Q: The target is an anti-sigma factor antagonist from Mycobacteriaceae: MKTTVTVDPTTRSATVHLAGDLDFTTSEPFLTTVRRVLDDHPNLQKLRLDCTELSFCDSAGLSALLLVHRRTSAAGIDLRLDHRPPQLDRVLDVTGVLEHLTAPSGSDDAQDETVG

The starting binder is a nanobody, numbered sequentially along its chain: QVQLQESGGGLVQAGGSLRLSCTTSGLTFNNIHMSWFRQAPGEEREFVGAILTLVGYTDYADSVKGRFTISRDNAKNTFYLQMNSLKTEDTAVYYCAAIDLDNPRGFGTPQYWGQGTQVTVSS

Co-folded model of the target and the binder:
């Protein structure tokens, strides 16, 4: 798997572009990249995971996404999963992981923003 | 502290079945990535399968798909690996390992490991 990072200081957003498989062998490099982005940009308001070229995601990959969500939530950063391929979107929906990744701490608003 | 202990290993004929247990203590059972690994003598440790407890999602290595099943009993704080249609190539020490997703200490690697249980499949 390959990751690339773009940062937009004007909008205080960073995008991590995912290409290939997110699995047991690639989760640690992915999480290390996200950690570095958050550490290097302490005023970040939004983190986008661009899934356009993401091919596969197993239980280790889902765990990594949940860990990213935990870290961004603790930092008050809005997490978005953009351009999810239909297969990934179905896995996230069927497993209920998408709901966990997009639920705000005040539960009543989650469904309006996550429409997912 | 967190402890994992495997049990249920032993000697079994090819084509037979065996159920391994991984009993946990000190772990809250809500949000865990629990994995099974195996290691044959002189080989590297290899992934067998995992469960993500938050959503009940399981996955398996290609070599064991359709033959092995992971399950859990929350009341007993125990994970199971049901192994069916065993082959001699399944002979290994089997380990359970865990990431506590509510109290992570590292990224992408298991925080806790069991001591292992031997599985021997005879032809």
């Amino acid at each position: 798997m390959k990751t690339t990072v773009t940062v937009d200081p004007t909008t205080r957003s960073a995008t991590v572009h995912l290409a290939g498989d997110l699995d047991f062998t690639t989760s640690e490099p992915f999480l290390t990249t996200v950690r570095r982005v958050l550490d290097d940009h302490p005023n970040l308001q939004k983190l986008r995971l661009d899934c356009t070229e993401l091919s596969f995601c197993d239980s280790a990959g889902l765990s990594a996404l949940l860990l990213v969500h935990r870290r961004t939530s603790a930092a008050g950063i809005d997490l978005r999963l953009d351009h999810r391929p239909p297969q990934l979107d179905r896995v996230l929906d069927v497993t209920g992981v998408l709901e966990h990744l997009t639920a705000p701490s005040g539960s009543d608003d989650a469904q309006d923003e996550t429409v997912g | 502290q967190v402890q994992l202990q495997e049990s249920g290993g032993g000697l079994v004929q090819a084509g037979g079945s065996l159920r391994l247990s991984c009993t946990t203590s000190g772990l809250t059972f809500n949000n865990i990535h629990m994995s099974w690994f195996r290691q044959a003598p002189g080989e590297e440790r290899e992934f067998v399968g995992a469960i993500l407890t938050l959503v009940g999602y399981t996955d398996y290595a290609d070599s064991v798909k359709g033959r092995f099943t992971i399950s859990r009993d929350n009341a007993k704080n125990t994970f199971y690996l049901q192994m069916n249609s065993l082959k001699t190539e399944d002979t290994a020490v089997y380990y359970c390992a865990a990431i506590d997703l509510d109290n992570p200490r590292g990224f992408g690697t298991p925080q806790y490991w069991g001591q292992g249980t031997q599985v021997t499949v005879s032809s």

Where do they meet?

A: The binder covers a mostly helical target surface including Glu28, Arg35, Ser59, Leu62, Leu67 and Arg70, with Phe24 and Asp58 in loops. All structures and binding outcomes here are computed, not measured. Each trial mutates the parent sequence, the best binder design so far.

Q: What comes of phenylalanine 107 to tyrosine and glycine 108 to lysine, in CDR3?

A: Phe107 rests on target Arg35, and Gly108 grazes target Leu31. The pair is predicted to be harmless, but no improvement, so the parent stays. Tyrosine adds target Leu31 and Arg71, and lysine lies against target Glu28, without evident benefit.

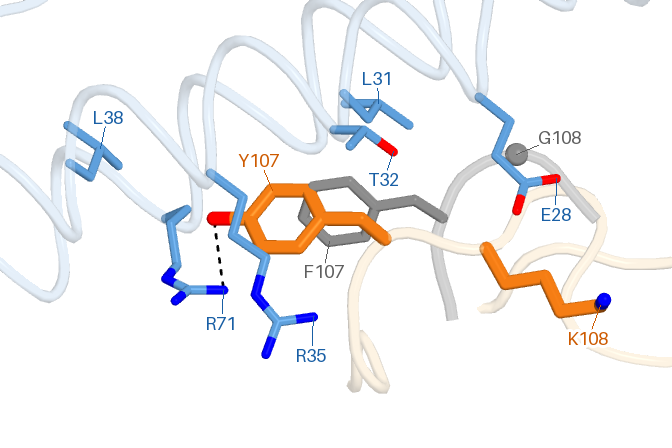
Phenylalanine 107 to tyrosine and glycine 108 to lysine near target Glu28 and Arg35, with old side chains gray, new ones orange and target residues blue. Dashes in these pictures mark polar contacts in a single prediction; the text goes by what most predictions agree on, which may be fewer bonds.

Q: And leucine 54 to proline, tyrosine 57 to arginine and proline 110 to leucine?

A: In CDR2, Leu54 touches target Leu66 and His100, and Tyr57 touches target Ser59, Leu62 and Thr95; Pro110 has no steady partner. This variant is expected to be a much weaker binder. No reliable pose emerges; proline may distort CDR2, or arginine may suit the greasy patch poorly.

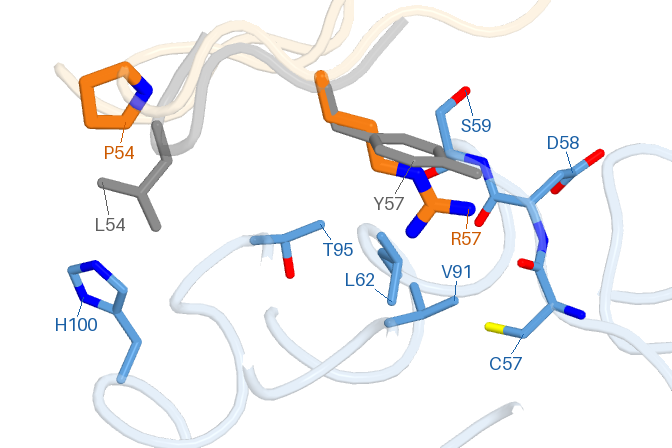
Tyrosine 57 to arginine and leucine 54 to proline, near target Leu62 and His100.

Q: What about tyrosine 57 to proline with aspartate 59 to glycine?

A: Beside Tyr57's patch, Asp59 hydrogen-bonds to target Ser59, through both side chain and backbone. The mutations are predicted to be very harmful. The binding position becomes uncertain, plausibly because glycine cannot make those bonds and proline strains the backbone.

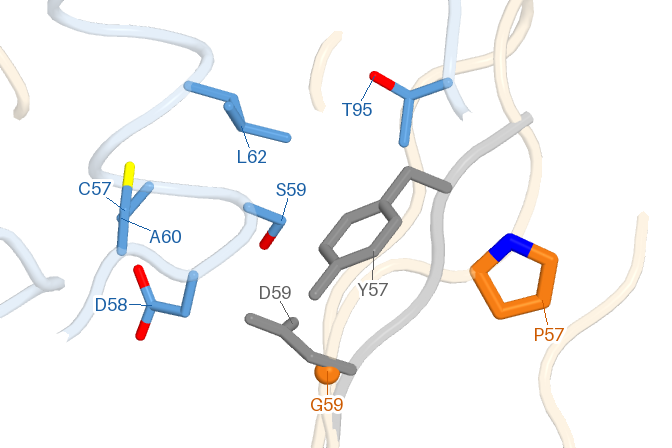
Tyrosine 57 to proline and aspartate 59 to glycine, near target Asp58 and Ser59.

Q: Leucine 54 to glutamate with phenylalanine 107 to leucine?

A: These residues cover target Leu66 and His100, and Arg35, respectively. A weaker binder is expected. Glutamate forms a salt bridge with target Arg70 and bonds to His100, while leucine moves to target Glu28. Binder Asp102 and Pro104 lose a backbone bond and packing with that arginine, perhaps outweighing the gain.

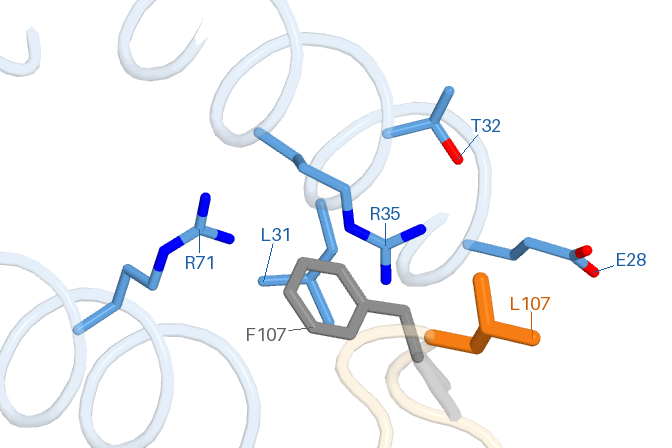
Phenylalanine 107 to leucine, near target Glu28 and Arg35.

Q: How about leucine 54 to isoleucine, tyrosine 57 to methionine and phenylalanine 107 to glycine?

A: The first two line the target patch around Leu62 and Leu66, and the third meets target Arg35. The combination is predicted to be helpful and becomes the parent. Isoleucine keeps target His100, methionine reaches target Asp58, Ser59 and Leu62, and glycine makes only faint contacts. Binder His33 gains a hydrogen bond to target Ala60's backbone, and binder Gly108's backbone bonds to target Glu28. Shedding two rings may allow closer seating.

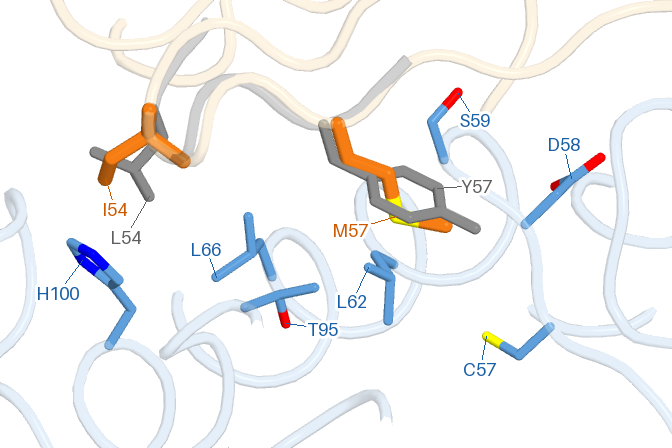
Tyrosine 57 to methionine and leucine 54 to isoleucine, near target Leu62 and His100.

Q: Asparagine 30 to arginine, methionine 57 to phenylalanine and glycine 108 to phenylalanine?

A: Asn30 has no lasting contact, while Met57 and Gly108 make those just described. Together the mutations are predicted to be harmful. Arginine finds no partner, Phe57 keeps methionine's, and Phe108 spreads across target Phe24, Leu31 and Ala60. Binder His33 loses its Ala60 bond, possibly through crowding.

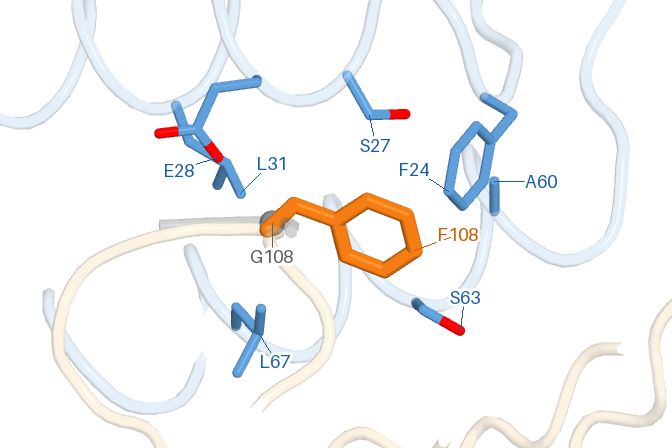
Glycine 108 to phenylalanine, near target Phe24, Leu31 and Ala60.

Q: What follows leucine 52 to phenylalanine with proline 104 to alanine?

A: Leu52 sits against target Leu62 and Leu66, and Pro104 against target Leu67 and Arg70. The result is expected to be a far weaker binder, with no dependable pose. The ring may not fit, or CDR3 may miss proline's rigidity.

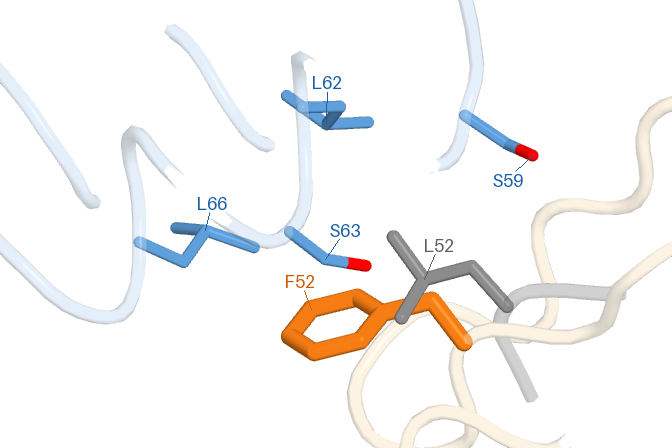
Leucine 52 to phenylalanine, near target Leu62 and Leu66.

Q: Isoleucine 54 to phenylalanine and glycine 106 to leucine?

A: Ile54 touches target His100, and Gly106 has no stable partner. This pair is predicted to be harmful. Phenylalanine shifts to target Leu66 and Val97, while leucine nestles among target Leu31, Val34 and Leu67 and bonds through its backbone to Arg35. These added contacts do not explain the decline.

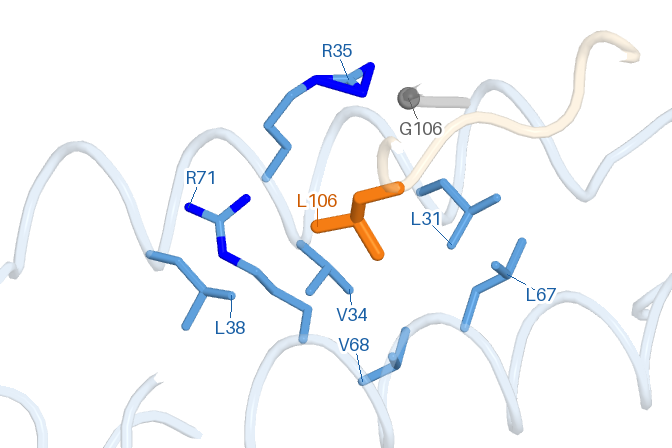
Glycine 106 to leucine, near target Leu31, Val34 and Leu67.

Q: Leucine 52 to isoleucine, isoleucine 54 to methionine and glycine 108 to tyrosine?

A: They currently meet target Leu62 and Leu66, His100, and Glu28, respectively. A much weaker binder is expected, and its placement is unresolved. Shape may matter more than greasiness, since the CDR2 replacements stay hydrophobic, but tyrosine's bulk could also be responsible.

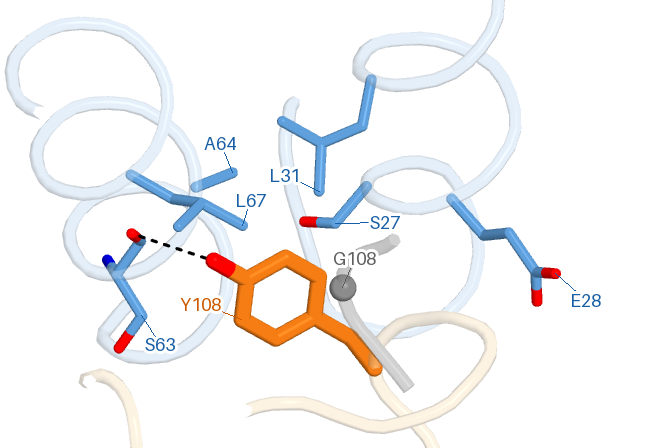
Glycine 108 to tyrosine, near target Glu28 and Leu31.

Q: Then isoleucine 54 to leucine, proline 104 to leucine and glycine 108 to glutamate?

A: Their target partners are His100, then Leu67 and Arg70, then Glu28. The set is predicted to be very harmful. Leu54 regains target Leu66, but Leu104 loses target Leu67, and binder His33 loses its Ala60 bond. Glu108 lies against target Glu28, where like charges probably repel.

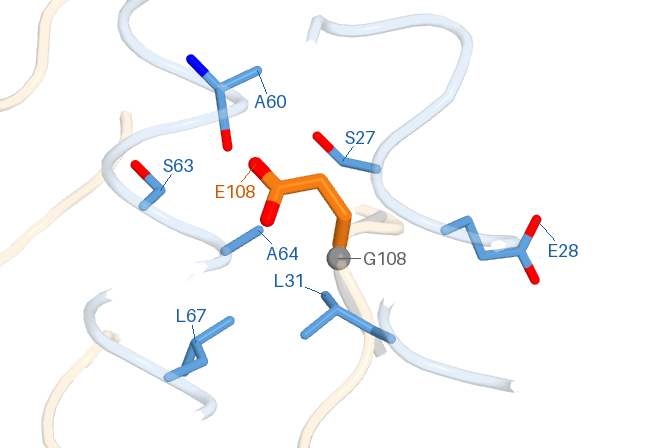
Glycine 108 to glutamate, near target Glu28 and Leu31.

Q: What about arginine 105 to aspartate with proline 110 to isoleucine?

A: Neither CDR3 residue steadily touches the target. The variant is expected to be a stronger binder and becomes the parent. Aspartate makes no lasting contact, and isoleucine only brushes target Phe24 and Glu28. The benefit may come from loop rearrangement: binder Ile99 now meets target Leu67, and binder Thr109 meets target Ser27 and takes over Gly108's backbone bond to Glu28.

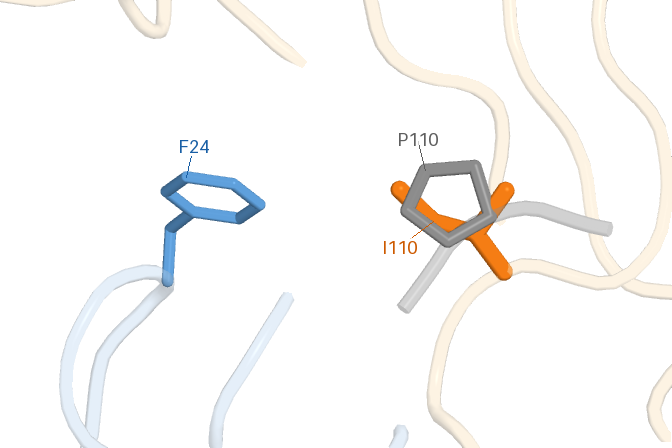
Proline 110 to isoleucine, near target Phe24.

Q: Methionine 57 to tyrosine, isoleucine 99 to methionine and isoleucine 110 to proline?

A: Met57 touches target Asp58 and Ser59, Ile99 touches target Leu67, and Ile110 skims target Phe24 and Glu28. These mutations are predicted to be harmful. Tyrosine reaches target Val91 and Thr95 and proline meets Phe24, but Met99 scarcely reaches Leu67. Binder Thr109 loses its backbone bond to Glu28, suggesting the rearrangement is undone.

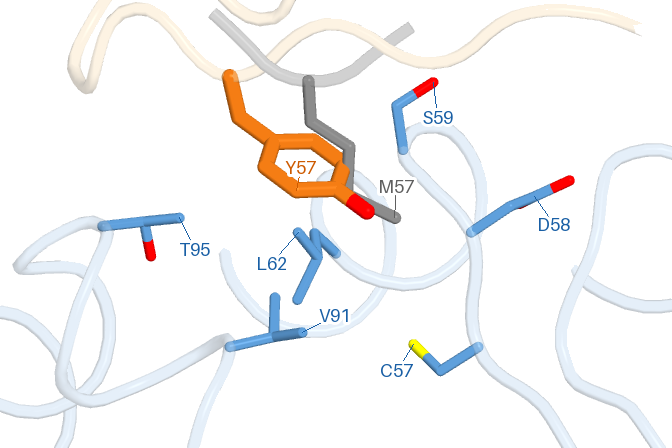
Methionine 57 to tyrosine, near target Leu62, Val91 and Thr95.

Q: Aspartate 59 to glutamate and asparagine 103 to alanine?

A: Asp59 bonds to target Ser59 despite the like charge of nearby Asp58, and Asn103 grazes target Arg70. The outcome is expected to be a far weaker binder, without a settled pose. Glutamate keeps the charge, so its extra length may spoil the bonds, though alanine could contribute.

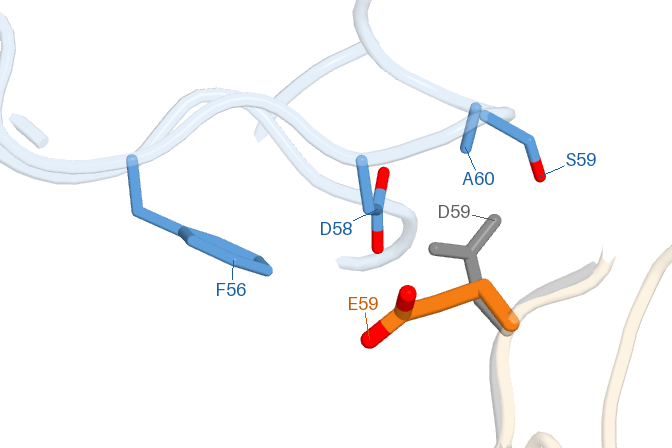
Aspartate 59 to glutamate, near target Asp58 and Ser59.

Q: Glycine 108 to phenylalanine with threonine 109 to valine?

A: Gly108 now only skims the target, while Thr109 touches target Ser27 and hydrogen-bonds to Glu28. A weaker binder is expected. Phenylalanine covers target Phe24 and Ala60, but valine, lacking a hydroxyl, merely leans on Glu28. Binder His33's Ala60 bond and two residues' packing on target Leu67 also disappear, which probably adds to the cost.

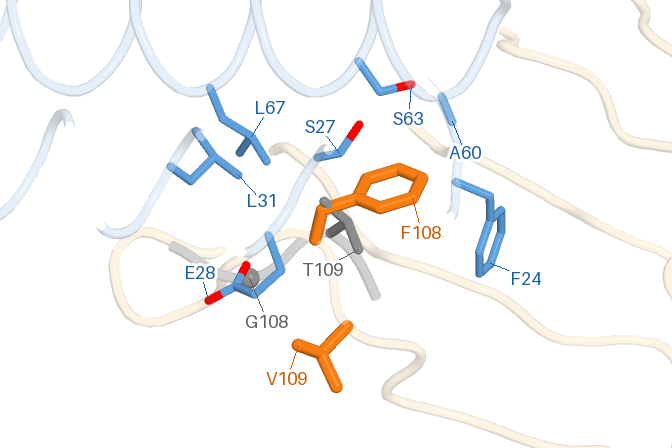
Glycine 108 to phenylalanine and threonine 109 to valine, near target Phe24 and Glu28.

Q: Isoleucine 99 to methionine and leucine 101 to aspartate?

A: Both contact target Leu67, and Leu101 also meets target Ser63. The pair is predicted to be very harmful. The binder shifts, methionine turns to target Phe24 and Ala60, aspartate hardly touches, and binder Pro104 loses its contacts. A charge likely suits this nonpolar spot badly.

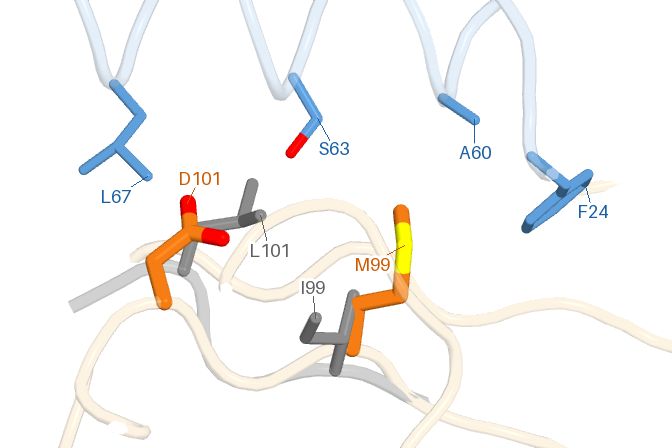
Leucine 101 to aspartate and isoleucine 99 to methionine, near target Ser63 and Leu67.

Q: Leucine 52 to methionine, isoleucine 99 to tyrosine and threonine 109 to lysine?

A: These engage target Leu62, Leu67, and Ser27 and Glu28, respectively. The variant is expected to be a much weaker binder. With no trustworthy pose the cause is unclear, though all three longer side chains could crowd the interface.

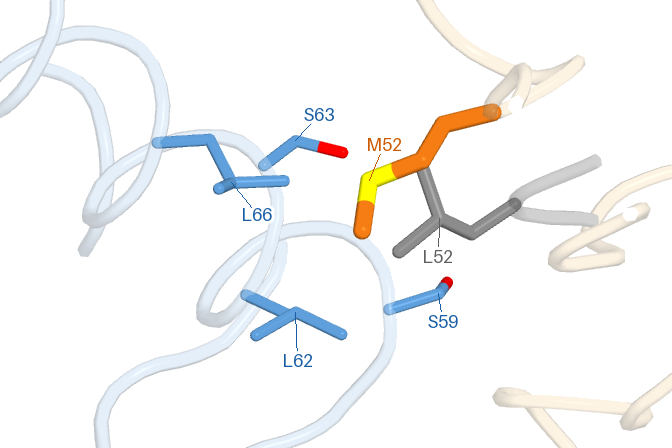
Leucine 52 to methionine, near target Leu62 and Leu66.

Q: Histidine 33 to glutamate with glycine 108 to phenylalanine?

A: His33, in CDR1, bonds to target Ser59 and Ala60 and touches Ser63; Gly108 makes only glancing contacts. This is predicted to be very harmful, leaving no credible pose. Other Phe108 variants keep one, which points tentatively to the loss of histidine.

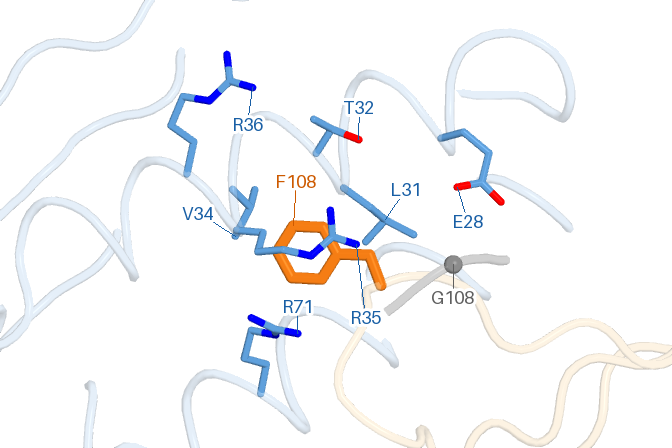
Glycine 108 to phenylalanine, near target Glu28, Leu31 and Arg35.

Q: Proline 104 to leucine with glycine 108 to phenylalanine?

A: Pro104 lies on target Leu67 and Arg70, and Gly108 brushes target Glu28, Leu31 and Leu67. A far weaker binder is expected. Leucine trades Leu67 for target Arg71, and phenylalanine settles on Leu31, Arg35 and Leu67. Binder Ile99 loses Leu67, suggesting a disturbed CDR3.

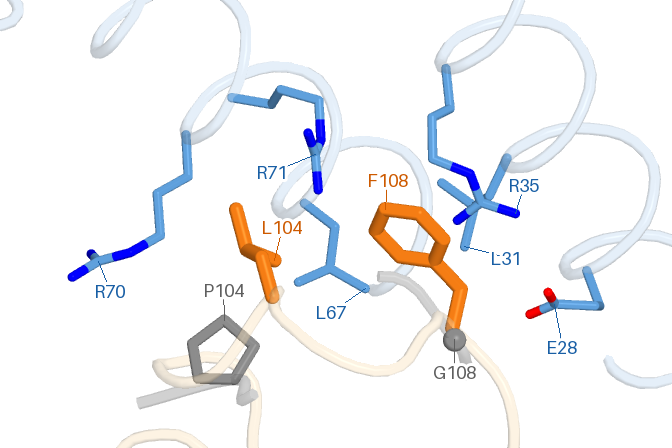
Glycine 108 to phenylalanine and proline 104 to leucine, near target Leu67 and Arg70.

Q: Which design is best overall?

A: The current parent, carrying Ile54, Met57, Asp105, Gly107 and Ile110: QVQLQESGGGLVQAGGSLRLSCTTSGLTFNNIHMSWFRQAPGEEREFVGAILTIVGMTDYADSVKGRFTISRDNAKNTFYLQMNSLKTEDTAVYYCAAIDLDNPDGGGTIQYWGQGTQVTVSS

It is expected to be a stronger binder than the start, with moderate confidence in its modelled interface.

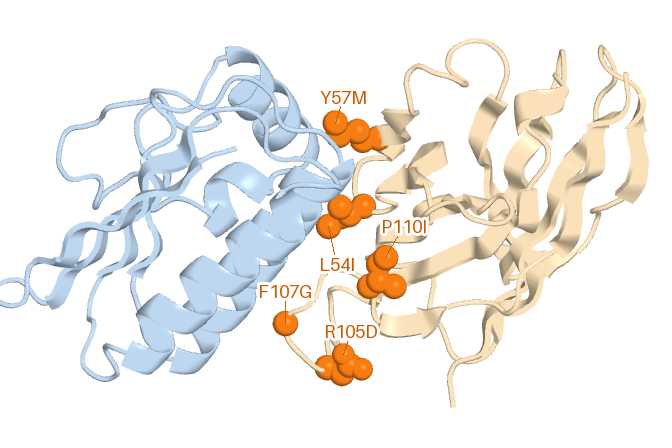
The final complex, with the target pale blue, the binder pale orange and side chains differing from the start as orange spheres.

Q: What does this target want from a binder?

A: The predictions favor binder His33 and a short acid, Asp59, hydrogen-bonding around target Ser59, with Thr109's hydroxyl at target Glu28. They favor nonaromatic hydrophobic side chains: Leu52 and Met57 around target Leu62 and Ser59, and Ile99, Leu101 and Pro104 on target Leu67. The backbones of binder Asp102 and Gly107 bond to target Arg70 and Arg35.

They disfavor charge at binder position 101, proline in CDR2, replacing Pro104, and rings or an acid at 108. Because mutations always come in groups, each preference is an inference, and extra contacts alone do not promise stronger predicted binding.